# Nanobody substitutions against a bacterial plasmid stabilization protein

The target is a bacterial plasmid stabilization protein.

Target sequence: MNYAVLVTDHVRRYAEGLPAEMKQLFVGAHTILSENPHKGHAMVGRLEGLRRFKAGPFRLVYEVDEKRRTLTTLMISWDS

Starting nanobody, numbered sequentially along the chain: QVQLVESGGGLVQPGGSLRLSCAASGIFSERLPMGWYRQAPGKQRELVARSLSDDYLIYADSVKGRFTISRDNDKSTVYLQMNSLKPEDTAVYYCNIIVLLRDGNSLERSWGQGTQVTVSS

Folding the sequences together gives this model.
């Protein structure tokens, strides 16, 4: 049973501006995470409770609500 | 660093109303999810209400129809309007915000200090 994928307004705007190939990576990453949001790695320190996932040149930072079975992507950035 | 200042808590009778405010200050580029959590004595902190976007609001089942989360026009303050309060709503209420920092590549999660809400039976 897949998790529902939510994005913040920031992430939605970022994704809307991506070239088509990068949008495909964005969608593919969220398909992977919707099936198993624990494939990303737990973050530490002040961001404890969040998770990160690398999708090609992207790093996604997201959180998981197990009760509602949702994941929410909070930030997407280039891995520079 | 982002700092949060909560206000609006207090003592109220059942059926009463309170409005909580959470003002964020500091250096950041954008506000992301903003919300309210609460913790009653001896219980775990639980979600009360959260705004993921202007069009997507989440409420705990126990508060739906009674509580409303909102933001002011410049999005510097988030509010929780609490109506039809019950003794079960007694808790410390915490504001939480995640912000995108000015480098566009870093997040910071910040919690308020908490404000006490007491609904006396």
């Amino acid at each position: 049973m897949n998790y529902a994928v939510l994005v913040t307004d920031h992430v939605r705007r970022y994704a809307e501006g991506l070239p088509a190939e990068m949008k495909q990576l964005f969608v593919g990453a969220h398909t992977i995470l919707s099936e198993n949001p624990h494939k990303g790695h737990a973050m530490v320190g002040r961001l404890e409770g969040l998770r990160r996932f690398k999708a090609g040149p992207f790093r996604l930072v997201y959180e998981v609500d197990e009760k509602r079975r949702t994941l929410t992507t909070l930030m997407i950035s280039w891995d520079s | 660093q982002v700092q949060l200042v909560e206000s609006g808590g207090g003592l109220v009778q059942p059926g009463g109303s309170l409005r909580l405010s959470c003002a964020a200050s500091g250096i950041f580029s954008e506000r992301l999810p903003m919300g309210w959590y609460r913790q009653a004595p001896g219980k775990q902190r639980e979600l009360v209400a959260r705004s993921l976007s202007d069009d997507y609001l989440i409420y705990a089942d126990s508060v739906k129809g009674r509580f409303t989360i909102s933001r002011d026009n410049d999005k510097s303050t988030v509010y929780l309007q609490m109506n039809s309060l019950k003794p079960e709503d007694t808790a410390v209420y915490y504001c939480n915000i995640i912000v995108l920092l000015r480098d566009g590549n870093s997040l910071e999660r910040s919690w308020g200090q908490g404000t006490q809400v007491t609904v006396s039976s």

Every structure and every effect on binding described here is a model's prediction, not a measurement.

## 1. Ser53 to Glu and Leu100 to Phe

The nanobody's Ser53, in CDR2, becomes Glu, and Leu100, in CDR3, becomes Phe. Neither has assignable contacts, since the starting design cannot be placed reliably on the target. By the model, this variant is less likely to bind, so the start remains the running best. Its placement is also uncertain, leaving no structural explanation.

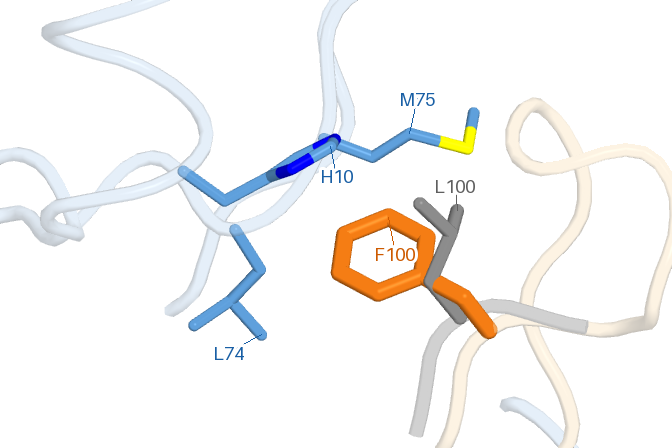
Leu100 to Phe beside target His10, Leu74 and Met75, with the old side chain gray, the new one orange and target residues blue. The close-ups each come from a single predicted structure, whose polar contacts are dashed; some don't hold up in repeat predictions, and the text doesn't count them.

## 2. Ser53 to Thr and Ser106 to Ile

Two serines without defined contacts give way to branched side chains, Thr53 in CDR2 and Ile106 in CDR3. The predicted chance of binding falls, and both are discarded. No dependable binding geometry emerges to show which is responsible.

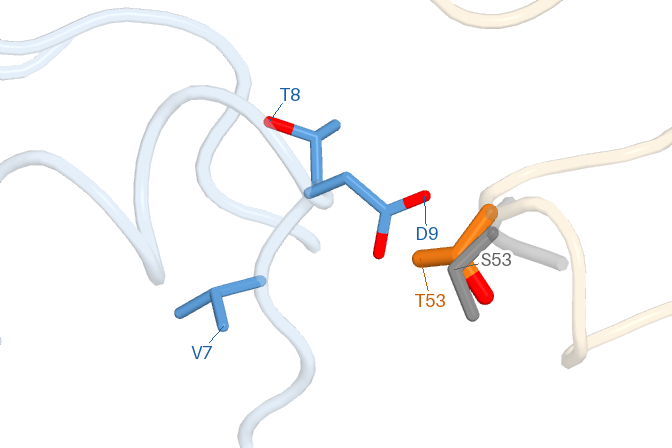
Ser53 to Thr, with target Val7, Thr8 and Asp9.

## 3. Asn105 to Asp

Asn105 in CDR3, likewise without assignable contacts, becomes the similarly shaped but negative Asp. The model finds this variant more likely to bind, and it becomes the running best. The nanobody now has a defined position, with Asp105 brushing target Met75 and Ser77. The added charge may help settle the loop, although such light contacts do not explain the gain.

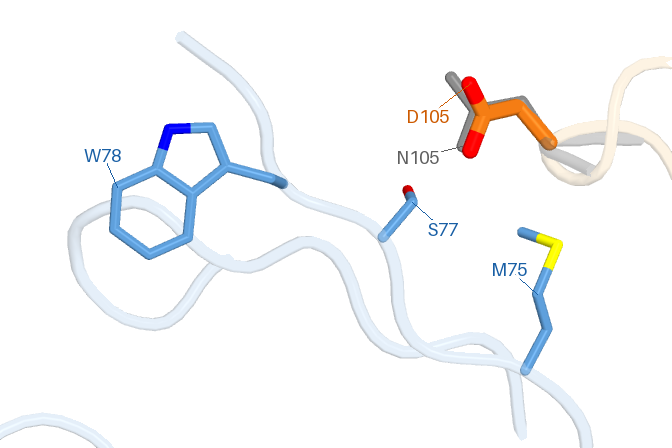
Asn105 to Asp, with target Met75, Ser77 and Trp78.

## 4. Asp54 to Glu and Arg109 to Lys

Asp54 in CDR2, close to the like charge of target Asp9, becomes Glu. Arg109 in CDR3, hydrogen-bonded to the backbone of target Glu48, becomes Lys. Binding is less likely by the model, and neither is kept. The placement turns uncertain again. Both charges are conserved, so side-chain geometry may matter, for instance the several hydrogen-bond donors of arginine.

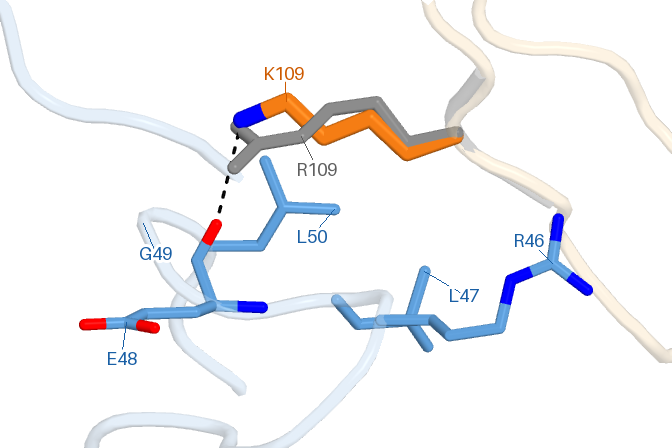
Arg109 to Lys, with target Arg46, Leu47, Glu48, Gly49 and Leu50.

## 5. Asp54 to Glu

Asp54, the acid near target Asp9, now changes to Glu alone. The model sees about the same likelihood of binding, and Asp stays. Glu54 only grazes Asp9. This tolerance suggests that the previous loss comes from Arg109 to Lys, alone or in combination.

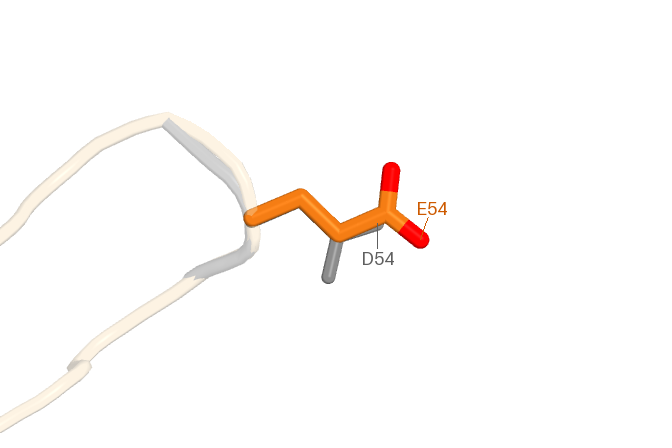
Asp54 to Glu, with no target residue close enough to draw.

## 6. Pro33 to Val and Leu52 to Ile

Pro33 in CDR1, resting against target Thr8 and Leu74, becomes Val, while Leu52 in CDR2, against target Thr72, becomes Ile. The variant is far more likely to bind, by the model, and both substitutions join Asp105 in the running best.

Val33 touches its neighbours only lightly, Ile52 keeps the Thr72 contact, and framework Arg71 gains a salt bridge with target Asp9. Both new residues are β-branched and favor an extended backbone, so they may seat the loops better against the target's strands. Their separate contributions are unknown.

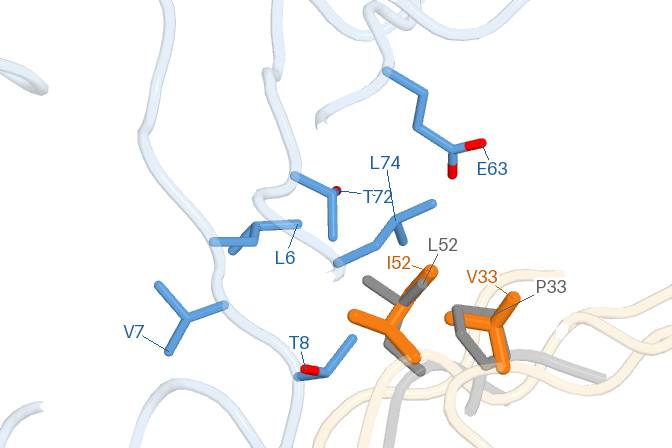
Leu52 to Ile and Pro33 to Val, with target residues including Thr8, Thr72 and Leu74.

## 7. Asp55 to Thr

Asp55 in CDR2, which has no persistent target contact, becomes the neutral Thr. The predicted likelihood of binding hardly moves, and Asp is retained. Thr55 also stays clear of the target, so charge here probably matters little. A new contact between nanobody Leu32 and target Leu74 brings no evident benefit.

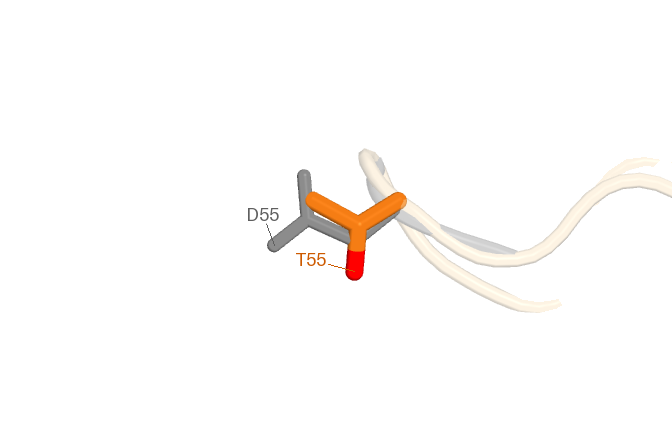
Asp55 to Thr, with no target residue within drawing range.

## 8. Asp54 to Glu and Tyr56 to Leu

Asp54, now making a backbone hydrogen bond to target Asp9 despite their like charges, becomes Glu. Its CDR2 neighbour Tyr56, lying against target Leu6, becomes Leu. By the model, binding is about as likely as before, and the running best stands.

The backbone bond survives and Leu56 still covers Leu6, suggesting that an aromatic ring is dispensable. The close pairing of acids disappears and nanobody Ile52 reaches target Thr8, but Arg71 loses its bridge to Asp9, so the effects may cancel.

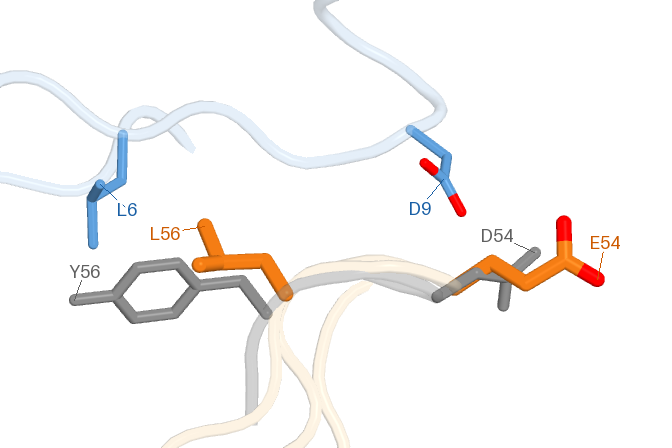
Asp54 to Glu and Tyr56 to Leu, with target Leu6 and Asp9.

## 9. Glu30 to Gln

Glu30 in CDR1 becomes its neutral counterpart, Gln. The glutamate lies against target His10, hydrogen-bonds to it and forms a salt bridge with target Arg13, both in a helix. The model rates the variant less likely to bind, so Glu stays. Gln30 preserves both His10 interactions but loses the bridge, which points to the value of the negative charge.

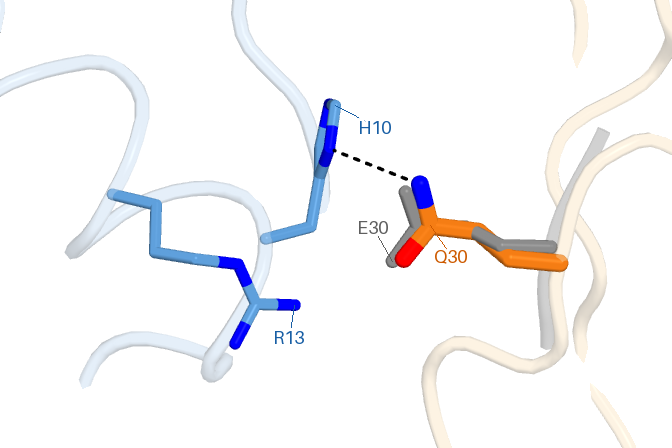
Glu30 to Gln, with target His10 and Arg13.

## 10. Ser106 to Lys

Ser106 in CDR3, in slight contact with target Met75, becomes the long, positive Lys. Binding becomes less likely in the model, and the substitution is dropped.

Lys106 itself still only skims Met75. Elsewhere, nanobody Tyr59, Arg71 and Asp105 lose polar links to target Arg68, Asp9 and Ser77, respectively. Nanobody Leu32 and Leu107 reach target Leu74, and Arg109 pairs with target Glu63. The cost may therefore be indirect.

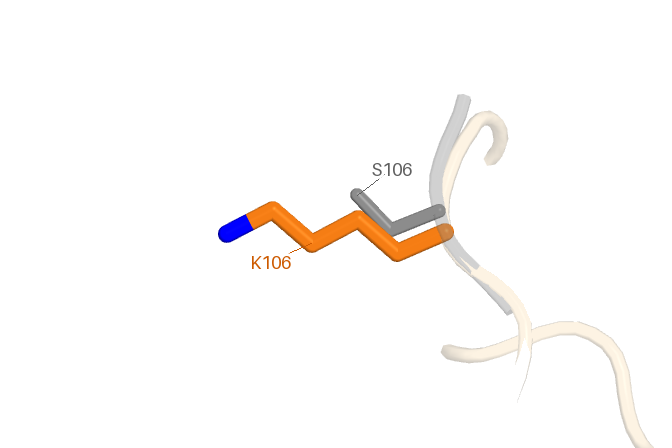
Ser106 to Lys, with no target residue near enough to show.

## 11. Ser53 to Lys

Ser53, lightly touching target Val7 and Asp9, becomes Lys. This variant is far less likely to bind, by the model, and is set aside.

Lys53 forms no salt bridge with Asp9 and remains in marginal contact. Nanobody Leu107 gains target Leu74, but Glu30 loses target His10, and Tyr59 loses its backbone bond to target Arg68. A long side chain here may disturb the seating of the neighbouring loops.

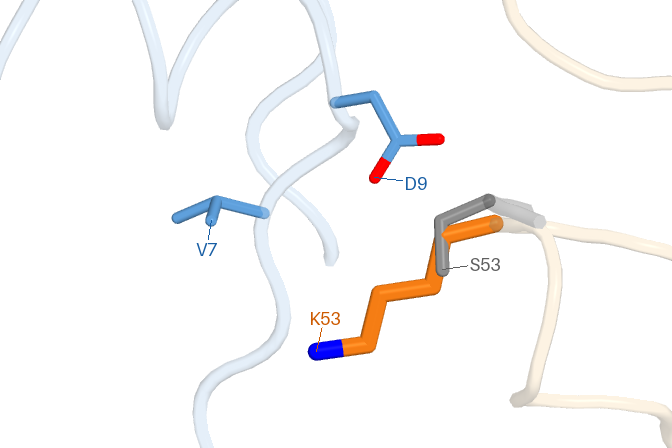
Ser53 to Lys, with target Val7 and Asp9.

## 12. Leu107 to Ser

Leu107 in CDR3, nestled against target Leu47, Val61 and Met75, becomes the small, polar Ser. The modelled chance of binding drops sharply, and Leu is kept. The nanobody can no longer be placed with confidence. Serine presumably cannot cover this hydrophobic patch, which suggests that the leucine is an anchor.

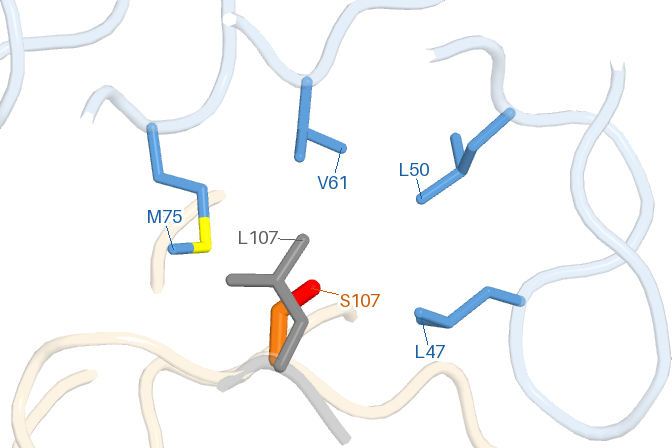
Leu107 to Ser, with target Leu47, Leu50, Val61 and Met75.

## 13. Tyr56 to Trp

Tyr56, against target Leu6, is enlarged to Trp. The model judges binding less likely, so Tyr remains. Trp56 still meets Leu6, and the contacts do not account for the decline. Since Leu is tolerated in variant 8, the bulkier indole may simply fit less well.

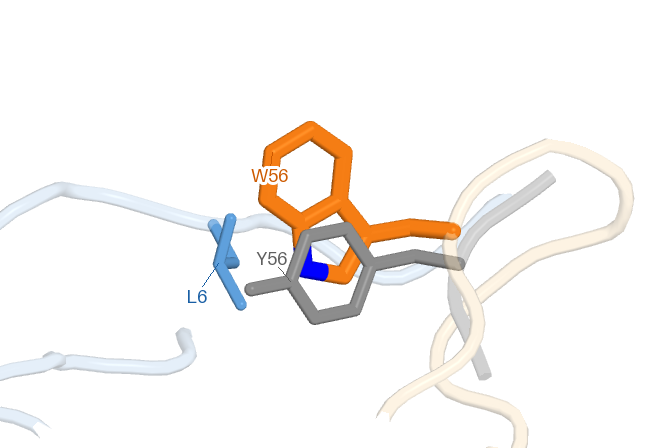
Tyr56 to Trp, with target Leu6.

## 14. Glu30 to Asn

Glu30, the partner of target His10 and Arg13, becomes Asn, which is both neutral and shorter. By the model, the variant is much less likely to bind, and Glu is retained.

Asn30 scarcely reaches either partner. Nanobody Tyr59 also loses target Arg68, while Leu32 and Leu107 gain target Leu74. Set beside the milder loss with Gln, this suggests that reach matters as well as charge.

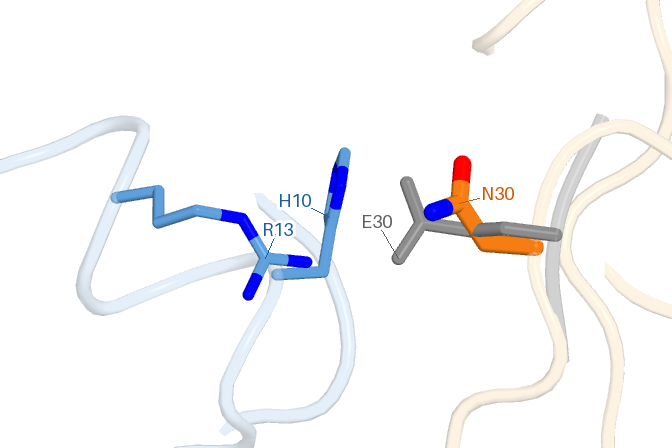
Glu30 to Asn, with target His10 and Arg13.

## 15. Phe28 to Thr and Asp54 to Glu

Phe28 in CDR1, without lasting target contact, becomes Thr, and Asp54, backbone-bonded to target Asp9, becomes Glu. The pair lowers the predicted likelihood of binding and is not carried forward.

Thr28 stays off the target, and Glu54 keeps both the bond and the nearby like charge. Nanobody Arg71 loses its Asp9 bridge, while Glu108 gains one with target Arg46. Because Glu54 is tolerated in other variants, Phe28 may help shape CDR1, but it is not tested alone.

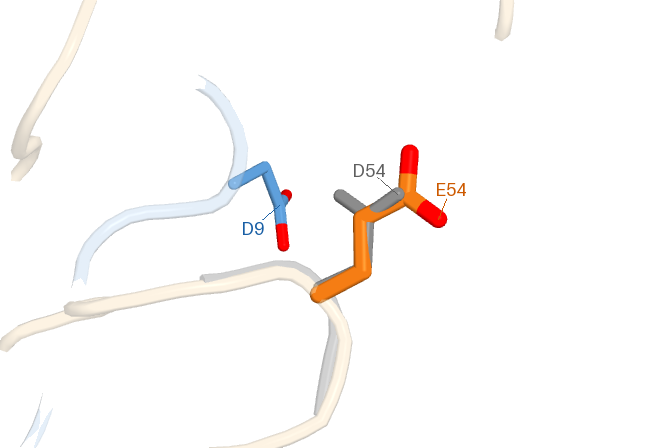
Asp54 to Glu, with target Asp9.

## 16. Asp105 to Tyr

Asp105 becomes Tyr. In the running best, the aspartate makes a salt bridge and a backbone hydrogen bond with target Arg59, and a hydrogen bond with target Ser77. The model finds binding about equally likely, so Asp stays.

Tyr105 keeps only the backbone bond, and nanobody Leu100 loses target Met75. New contacts from nanobody Leu32 to target Leu74, and from Arg109 to the backbone of target Arg46, may compensate. The charge thus seems dispensable in this background.

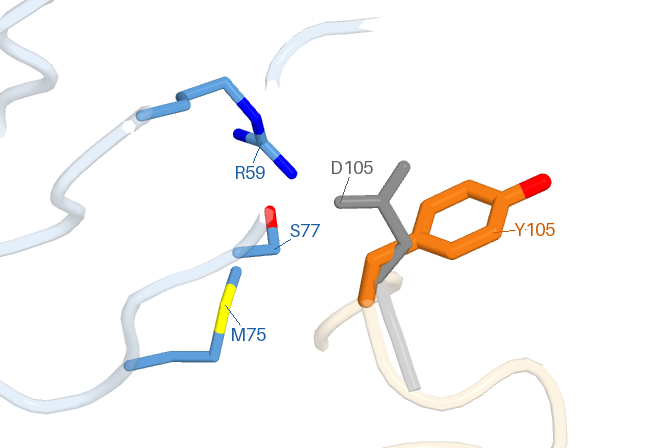
Asp105 to Tyr, with target Arg59, Met75 and Ser77.

## 17. Ser53 to Val and Leu100 to Ile

Ser53, grazing target Val7 and Asp9, becomes Val, while Leu100, against target His10 and Met75, becomes Ile. Binding is far less likely by the model, and both are discarded.

Val53 brushes only Asp9, and Ile100 retains only His10. Nanobody Asp54 and Arg71 lose their bonds to Asp9, and Asp105 its bond to target Ser77, although Leu32 gains target Thr8 and Leu74. Branching near the backbone may fit poorly at either position.

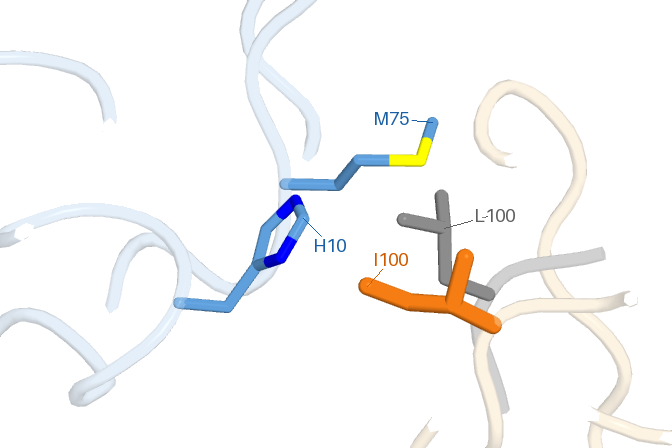
Leu100 to Ile, with target His10 and Met75.

## 18. Gly104 to Gln

Gly104 in CDR3, at the fringe of target Met75 and Ser77, becomes Gln. The model's assessment is essentially unchanged, as is the running best. Gln104 remains peripheral, suggesting room for a side chain but little use for it. Nanobody Leu107 gains target Leu74 and Glu108 pairs with target Arg46, while Tyr59 loses target Arg68.

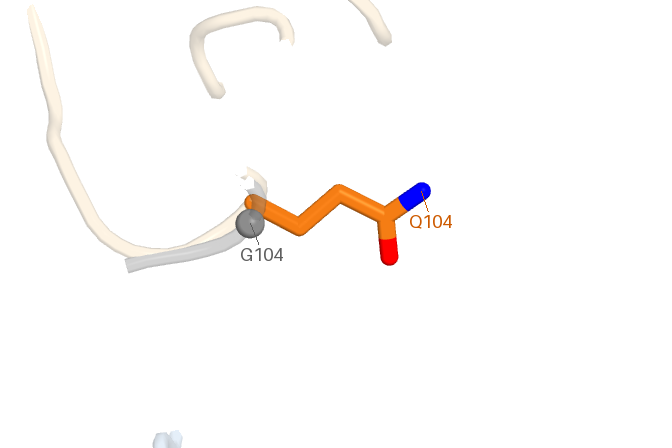
Gly104 to Gln, with no target residue close enough to appear.

## 19. Glu30 to Asn and Ser53 to Asp

Glu30, bound to target His10 and Arg13, becomes Asn, and Ser53, just touching target Val7 and Asp9, becomes Asp. The model makes this variant far less likely to bind, and neither is kept.

Asn30 has no stable contact, and nanobody Leu32 leaves His10. Asp53 presses against target Thr8 and Asp9, bonding to the latter's backbone close to its like charge, while Asp54 loses its own bond there. New contacts with target Arg46 and Leu74 bring no rescue. Asn30 alone already causes a large predicted loss, so the effect of Asp53 is unclear.

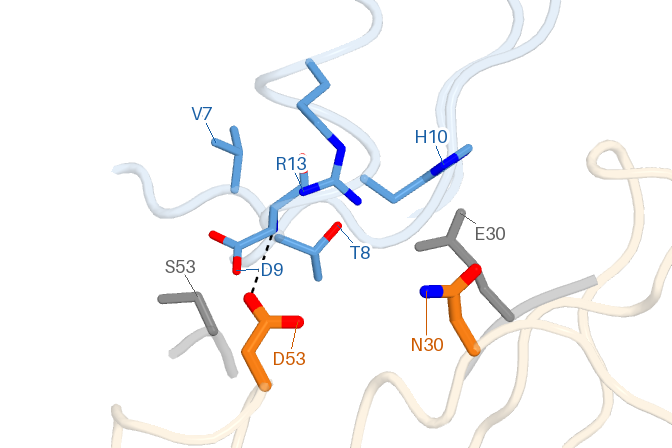
Ser53 to Asp and Glu30 to Asn, with target Val7, Thr8, Asp9, His10 and Arg13.

## The final design and what the target favors

The overall best is variant 6, carrying Pro33 to Val, Leu52 to Ile and Asn105 to Asp. By the model it is far more likely to bind than the start, although its interface is predicted with only moderate confidence.

Final sequence: QVQLVESGGGLVQPGGSLRLSCAASGIFSERLVMGWYRQAPGKQRELVARSISDDYLIYADSVKGRFTISRDNDKSTVYLQMNSLKPEDTAVYYCNIIVLLRDGDSLERSWGQGTQVTVSS

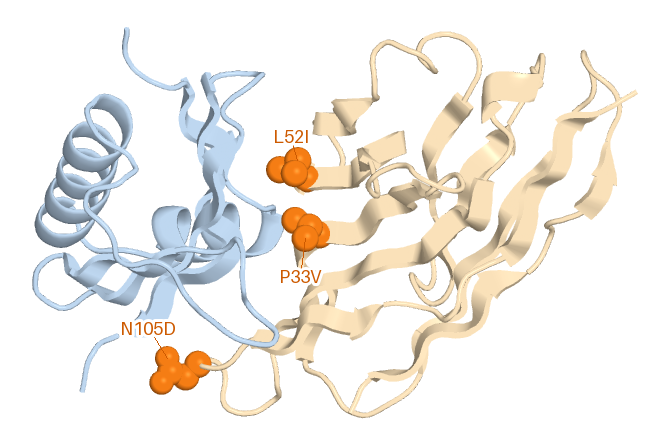
The final complex, with the target pale blue, the nanobody pale orange and side chains that differ from the start as orange spheres.

The predictions most clearly favor two nanobody features: a long acidic side chain at position 30, reaching target His10 and Arg13, and a hydrophobic one at 107, covering target Leu47, Val61 and Met75. They also favor Val33 and Ile52 as a pair. Asp105, facing target Arg59 and Ser77, improves on Asn, though Tyr later serves about equally. Less direct evidence supports keeping Phe28, Leu100 against target His10 and Met75, and Arg109 at the backbone of target Glu48. Salt bridges from nanobody Arg50 and Asp61 to target Glu63 and Lys67 are modelled but untested.

Positions 54, 55 and 104 appear tolerant of the substitutions tried, and position 56 accepts Tyr or Leu against target Leu6. The predictions argue against neutralizing or shortening Glu30, a small polar residue at 107, Trp at 56 and Lys at 106. They also favor leaving Ser53 in place: every variant that replaces it is predicted less likely to bind, although only Lys is tested alone.